Student: How does a small protein hold on to a site that combines greasy side chains with the exposed backbone of a strand? Nonpolar surface needs covering, yet buried backbone groups still need hydrogen-bond partners. The target is an NAD(P)H-dependent oxidoreductase from Actinomycetes, and the binder has 77 residues.

Target: MSYRIVVVSAGLNIPSSTGILADQIAASVELQMRRADEPVEFTRIELRELGKDIMSAMLSGGMKSSALLTAERALAAADAVVAVTPVFSASYSGLFKSFFDVLEMGTMRGKPVALGATAGTARHPSSWTPLCDHCLPTSAL

Starting binder: EKTIYIQFYYTSTDDPRQRLLARLLFNGLLDLVEELRELEGADVVEEEVKVETDDDGDLTVHPEYEVEDDDDDDDDD

Modelled complex:
């Protein structure tokens, strides 16, 4: 049976350093899976394509468009998640946080998560670590 | 010049399928971190590789050289 990995990218441009990092993580993981003879299927979720859907769900008390429901179902069915966000002003993307905030509770529970972030120049923004605890709500872990 | 942050979350499980996947995912992240550090010439890559929480999800290991887990501090005593 094939493993299913969902790759979530909050990159805003094409190409973006966020999207490149997401591709790099997926490629490295795929190589490991191949070396272990474990078949894997990747599904990509581009949050820049869901921005209006995410905001509509937040403003409507959780009514999700079909596109957003499709993304949520992919996450629910995934065996693992790769999630990558840019860091703006020493914080993760608001789009990234908003997506995970609108997910049904428990959607990502129990799944391994590789979380990546790209920042312009930052030595080690201490605020990133505490904000990482907030970018994945407790219900998603 | 970009800084890259990486964290890895997983929960201990008795499901060998999930344990294998977590191991392969983690190894893929470690390989990438090493590659980014060695091949991204002038860039500082801050390794943010995180390892396991308990089955309860109580702990997230911090990327820095923390002596103790921050979440285990119980500031809410």
């Amino acid at each position: 049976m094939s493993y299913r990995i969902v790759v979530v990218s909050a990159g805003l441009n094409i190409p973006s350093s966020t999207g490149i990092l997401a591709d790099q993580i997926a490629a490295s993981v795929e190589l490991q899976m191949r070396r272990a003879d474990e078949p894997v299927e990747f599904t990509r979720i581009e949050l820049r394509e869901l921005g209006k859907d995410i905001m509509s769900a937040m403003l409507s008390g959780g009514m999700k468009s079909s596109a957003l429901l499709t993304a949520e179902r992919a996450l629910a069915a995934a065996d693992a998640v790769v999630a990558v966000t840019p860091v703006f002003s020493a914080s993760y993307s608001g789009l990234f946080k908003s997506f995970f905030d609108v997910l049904e509770m428990g959607t990502m529970r129990g799944k391994p998560v590789a979380l990546g972030a790209t920042a312009g120049t930052a030595r080690h923004p201490s605020s990133w670590t505490p904000l990482c605890d907030h970018c994945l709500p407790t219900s998603a872990l | 010049e970009k800084t890259i942050y990486i964290q890895f979350y997983y929960t201990s499980t008795d499901d060998p399928r999930q344990r294998l996947l977590a191991r392969l995912l983690f190894n893929g992240l470690l390989d990438l971190v090493e590659e980014l550090r060695e091949l991204e010439g002038a860039d500082v890559v801050e390794e943010e590789v995180k390892v396991e929480t308990d089955d309860d999800g109580d702990l997230t290991v911090h990327p820095e050289y923390e002596v103790e887990d921050d979440d285990d501090d119980d500031d809410d005593d």

Tutor: The binder's first strand pairs with the target's backbone from V113 to A119, while its helix lies across target residues including I25, V29 and M33. All structures and outcomes here are unverified predictions from a structural model. Mutations are always in the binder, and each mutant is compared with the reference, the best design so far.

Student: Take K2E, Q7F, F8L and R17Y. On the target, K2 touches S17, Q7 touches C132, F8 covers P112 through A114, and R17 forms a salt bridge with D79. Would this mutant be predicted to bind more strongly?

Tutor: No, it would weaken. E2 hydrogen-bonds to target S17 and F7 reaches L115 and W128, but L8 keeps only A114 and Y17 loses the salt bridge. Those losses may outweigh the gains.

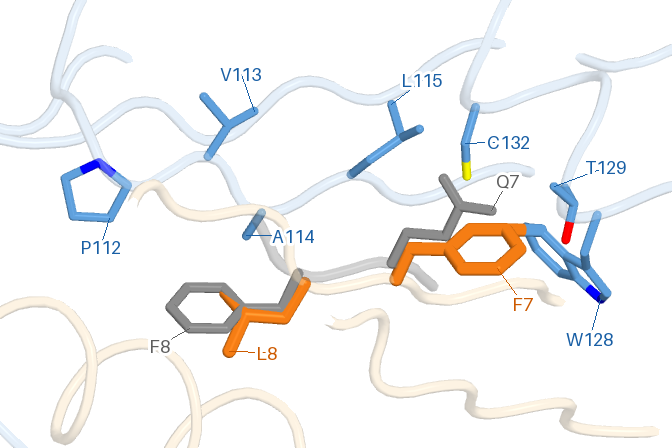
Q7F and F8L near target P112, A114, L115 and W128, with old side chains gray, new ones orange and target residues blue. Here and below, any dashes link polar atoms that lie close in one sampled model; the text follows the consensus of the predictions, so the two can differ.

Student: Do E1L, L21F, L32I and L36M sacrifice predicted strength? Binder L21 sits among target Y3, M33, D79 and A80, and L32 against Q24 and I25. The other two hardly make contact.

Tutor: Yes, a great deal. F21 additionally reaches target I5, and I32 reaches S28, while binder R17 loses its hydrogen bond to target S2. The ring may crowd a pocket suited to leucine, though nothing isolates it.

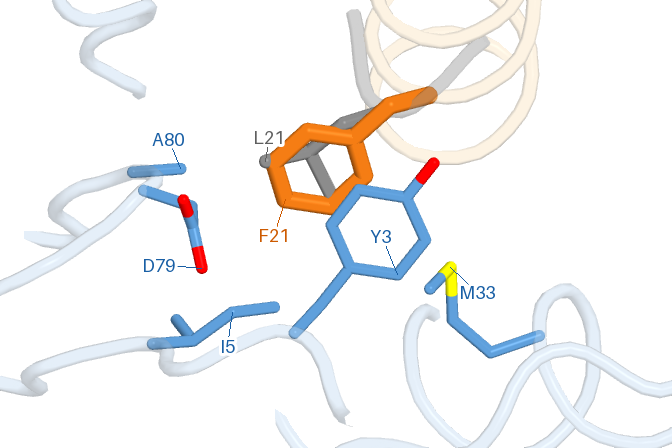
L21F among target Y3, I5, M33, D79 and A80.

Student: I6 grazes target L115, and L32 rests on Q24 and I25. Is the I6L, L32F mutant expected to lose affinity?

Tutor: Yes, it is. F32 extends to target L21, but the backbone hydrogen bond from binder G28 to target S28 disappears. Perhaps the bulkier ring shifts the helix.

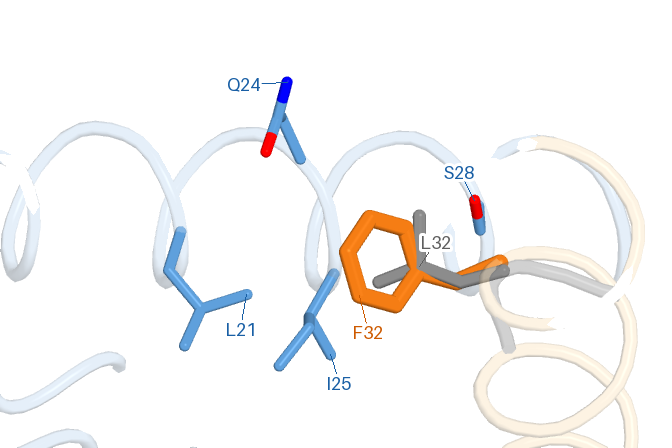
L32F beside target L21, Q24, I25 and S28.

Student: Would E1D with Y5H strengthen modelled binding? E1 is peripheral, while Y5 lies against target A117, P125 and W128.

Tutor: No, it would weaken instead. H5 keeps the backbone pairing with target A117 but trades that packing for C132. A smaller, more polar ring probably covers this nonpolar patch less well.

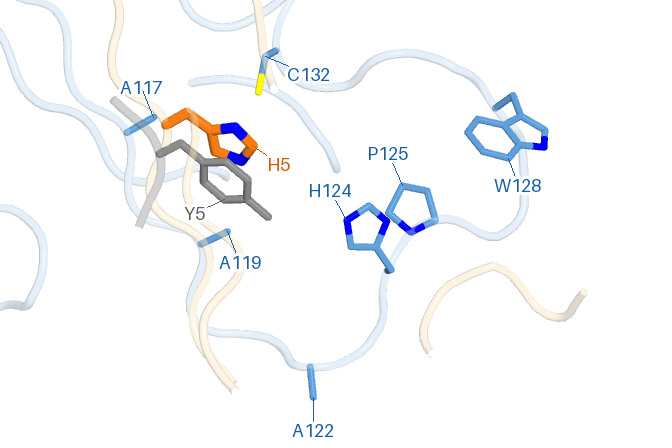
Y5H near target A117, P125, W128 and C132.

Student: T3 pairs with the backbone of target A119, and L24 touches Q32, M33 and A36. Do T3N and L24V sacrifice computed strength?

Tutor: Yes, heavily. N3 still pairs, but the shorter V24 no longer reaches target A36. Asparagine also generally suits strands less than threonine, and valine suits helices less than leucine, so either could contribute.

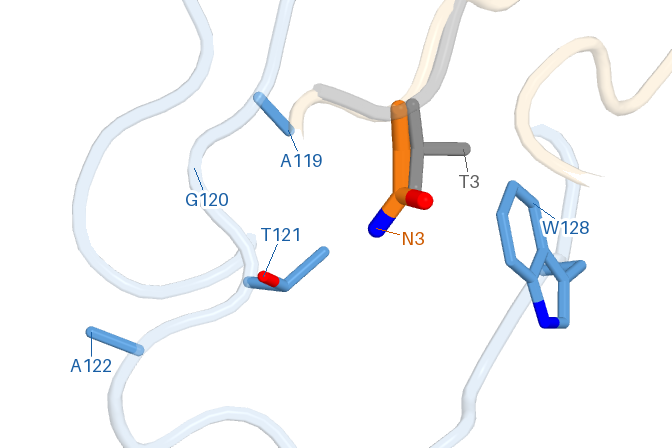
T3N near target A119, G120 and W128.

Student: Does a mutant with Y5I, F8W, L24E and N27R lose predicted affinity? Y5 and L24 sit as just described, F8 covers target P112 through A114, and N27 touches Q32.

Tutor: Yes, affinity is lost. W8 and R27 keep their predecessors' partners, but I5 gives up target P125 and E24 gives up Q32. Placing a charge against the target's nonpolar M33 and A36 may also cost something.

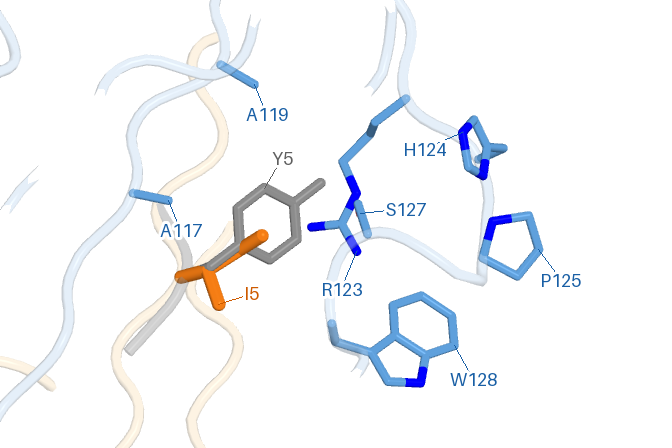
Y5I near target A117, P125 and W128.

Student: What about E1G, F26R, D75Y and D76P? E1 brushes target G120 and T121, and the rest have no lasting contact. Would predicted binding get stronger?

Tutor: Yes, it would, and this mutant becomes the reference, with all four mutations carried forward. None of the new residues grips the target. Elsewhere, binder Q7, Y9 and L25 gain packing on target L115, V113 and A114 respectively, while F8 loses some. The effect may be indirect, and the contacts don't settle its cause.

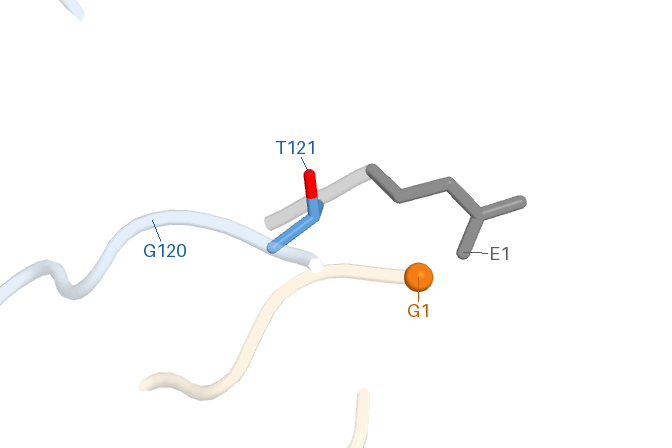
E1G beside target G120 and T121.

Student: D31 hydrogen-bonds to target Q32, and V61, in the binder's third strand, grazes H134 and L141. Do D31V and V61T sacrifice modelled strength?

Tutor: No, strength improves, and both join the reference. V31 gives up the hydrogen bond and merely skims target S28 and Q32, while T61 stays marginal. Removing a charge at the rim might lower the cost of shedding water, but that is conjecture.

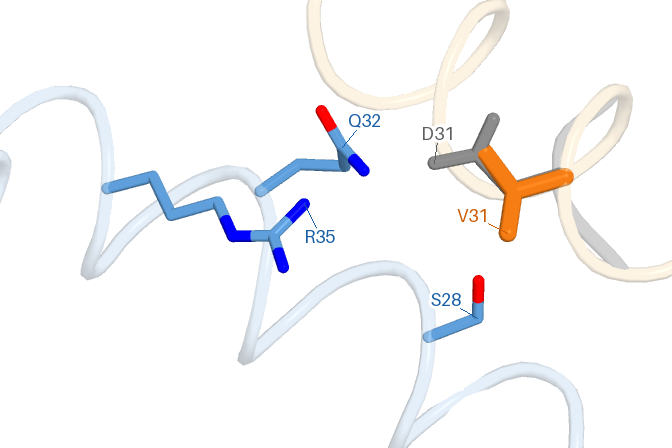
D31V near target S28, Q32 and R35.

Student: Consider F8Q, Y9F, Q18R and L24R. In this reference, F8 touches target P112 and V113, and Y9 packs around L115 and hydrogen-bonds to the backbone of C135 and L136. Q18 skims G110 and P112, and L24 covers Q32, M33 and A36. Is affinity expected to fall?

Tutor: Yes, sharply. Q8 scarcely makes contact, and F9, lacking the hydroxyl, loses the bonds to target C135 and L136. R18 bonds to target backbone but approaches the positive K111, while R24 forms a salt bridge with E38 and leaves A36. The new polar contacts apparently cannot repay the losses.

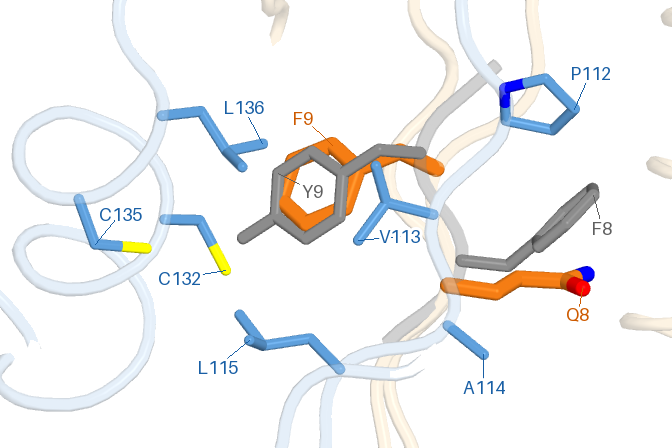
Y9F and F8Q near target P112, V113, L115, C135 and L136.

Student: Would Y9H, L20K, L32M and E47K strengthen computed binding? Besides Y9's contacts, L20 touches target E38, L32 touches Q24 and I25, and E47 grazes D133 and H134.

Tutor: No, it would weaken. K20 and K47 form salt bridges with target E38 and D133, and M32 reaches L21. But H9 keeps only its strand pairing and its packing on L115. Tyrosine's reach and hydroxyl may matter more than those added charge pairs.

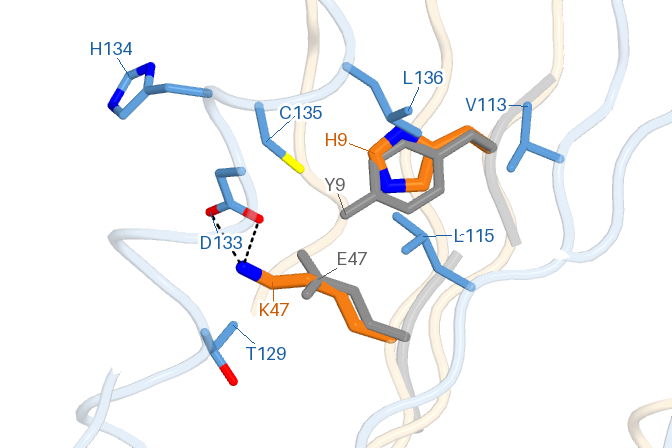
Y9H and E47K near target L115, D133, C135 and L136.

Student: Do I6L, V31D, V49L and L59P sacrifice predicted strength? I6, V31 and V49 make only light contact, while L59 rests on target L141.

Tutor: Yes, they do. L6 packs against target L21 and I25, and D31 regains its bond to Q32, but L49 and P59 have no steady contact. Proline, lacking a backbone NH, may disturb the binder's third strand. Undoing D31V could also contribute.

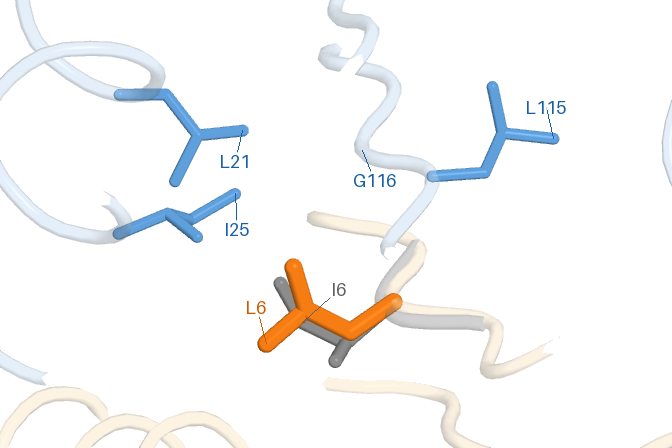
I6L near target L21, I25, L115 and G116.

Student: Does the K2I, L21N, N27S, G28Y mutant lose modelled affinity? K2 is marginal, L21 fills its pocket by target M33 and A80, N27 touches Q32, and the backbone of G28 bonds to S28.

Tutor: Yes, by a wide margin. I2 touches target T118, but N21 abandons M33 and A80, and S27 nearly lets go of Q32. Y28 presses against V29, Q32 and M33, losing the S28 bond. A polar residue probably suits the pocket poorly, and a ring in place of glycine may push the helices apart.

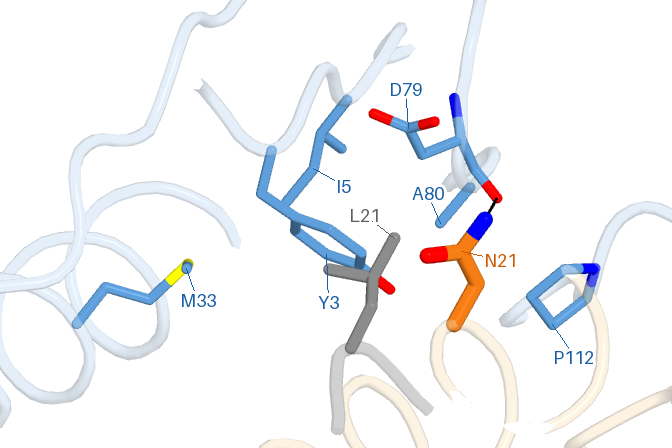
L21N among target Y3, M33, D79, A80 and P112.

Student: Would I6L with Q7R bind more strongly in the model? I6 makes light contact, while Q7 packs against target L115 and C135 and hydrogen-bonds to the backbone of C132, D133 and C135.

Tutor: No, binding would stay about the same, so the reference stands. L6 remains marginal. R7 keeps the bond to target C132 and swaps the other loop bonds for a salt bridge with D133, seemingly an even trade. This also suggests I6L was not the main problem in earlier mutants.

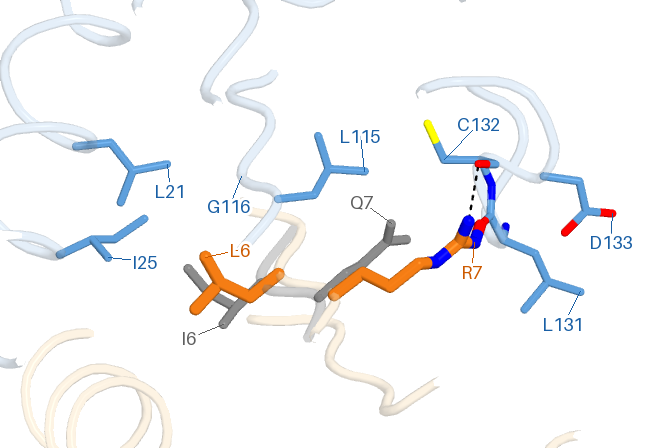
Q7R and I6L near target I25, L115, C132 and D133.

Student: Do F8G, R17K, Q18F and L21A sacrifice expected strength? F8 touches target P112 and V113, and Q18 skims G110 and P112. R17 bonds to S2, Y3 and D79, and L21 occupies its pocket.

Tutor: Yes, severely. F18 gains packing from target G110 to P112, but G8 has almost no contact and A21 retains only Y3. K17 keeps the D79 salt bridge without the hydrogen bonds to S2 and Y3. Shrinking two hydrophobic side chains probably leaves gaps.

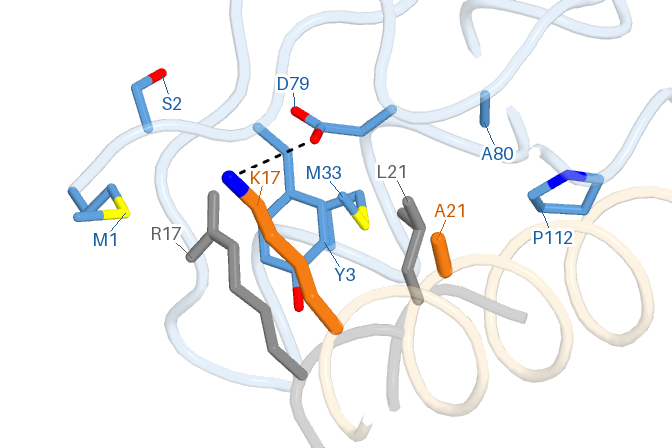
R17K and L21A near target S2, Y3, M33, D79 and A80.

Student: L25 sits against target V29, A80 and P112, and L32 against Q24 and I25. Does the L25F, L32F mutant lose predicted affinity?

Tutor: Yes, it does. F25 also reaches target I5, V82, V113 and A114, and F32 reaches L21, yet binder F8, L24 and E40 each lose a contact. Touching more residues need not mean fitting better, and the rings may displace their neighbours.

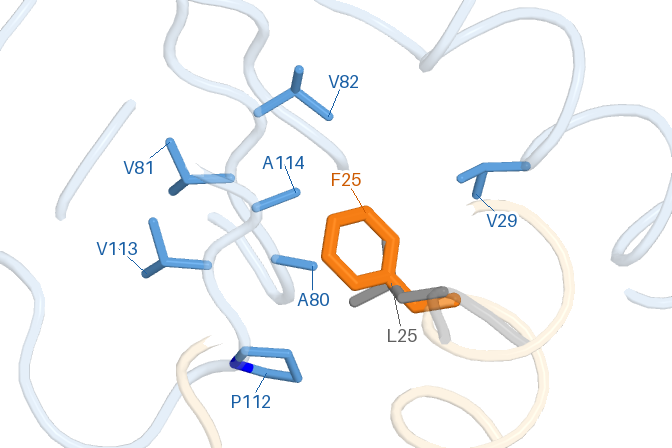
L25F among target V29, A80, V82, P112 and A114.

Student: Would T11S and L32I strengthen computed binding? T11 grazes target G110, and L32 has the same partners as before.

Tutor: No, binding would stay about the same, and neither is kept. S11 remains peripheral, while I32 holds target Q24 and I25 and adds S28. A similarly sized aliphatic residue seems tolerated, so the earlier large loss involving L32I probably came from its companions.

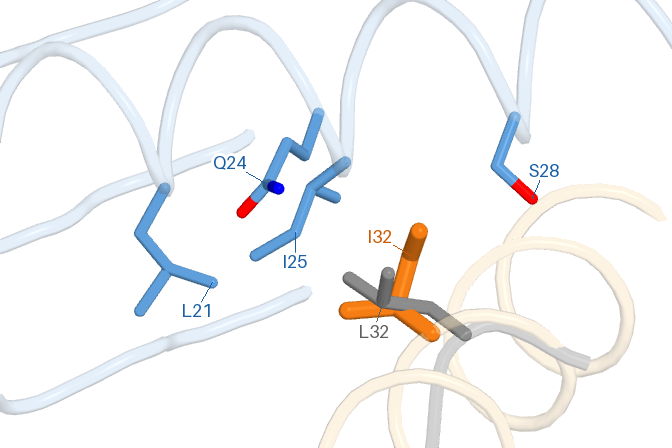
L32I beside target L21, Q24, I25 and S28.

Student: Which design comes out best overall?

Tutor: The one carrying E1G, F26R, D31V, V61T, D75Y and D76P. It is predicted to bind better than the start, with a confidently modelled interface.

Final binder: GKTIYIQFYYTSTDDPRQRLLARLLRNGLLVLVEELRELEGADVVEEEVKVETDDDGDLTTHPEYEVEDDDDDDYPD

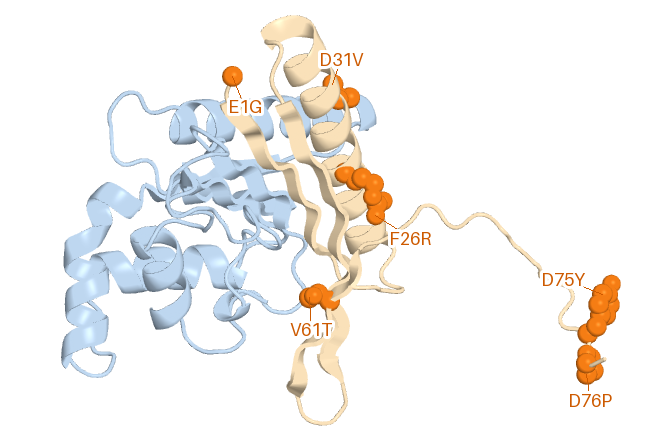
The whole final complex, with the target pale blue, the binder pale orange and side chains that differ from the start as orange spheres.

Student: So what does this target want from a binder?

Tutor: The predictions favor a strand pairing through binder positions 3, 5, 7 and 9 with target A119, A117, L115 and V113. They favor tyrosine at 5 to cover nonpolar surface, phenylalanine at 8 against target P112, and tyrosine at 9 to combine packing with backbone hydrogen bonds. Position 7 accepts glutamine or arginine, both able to bond to the target's loop at C132.

On the binder's helix, they favor arginine at 17 for target D79 and the nearby backbone, leucines at 21, 24 and 25, glycine at 28, and leucine or isoleucine at 32. Mutants that put rings at 21, 25, 28 or 32, shrink the hydrophobic anchors or make them polar all fare worse, as does the one with proline at 59. Extra salt bridges do not rescue lost packing. Since mutations always come in groups, these individual preferences are inferences, but the predicted gains arise from changes at or beyond the rim, with the central residues left intact.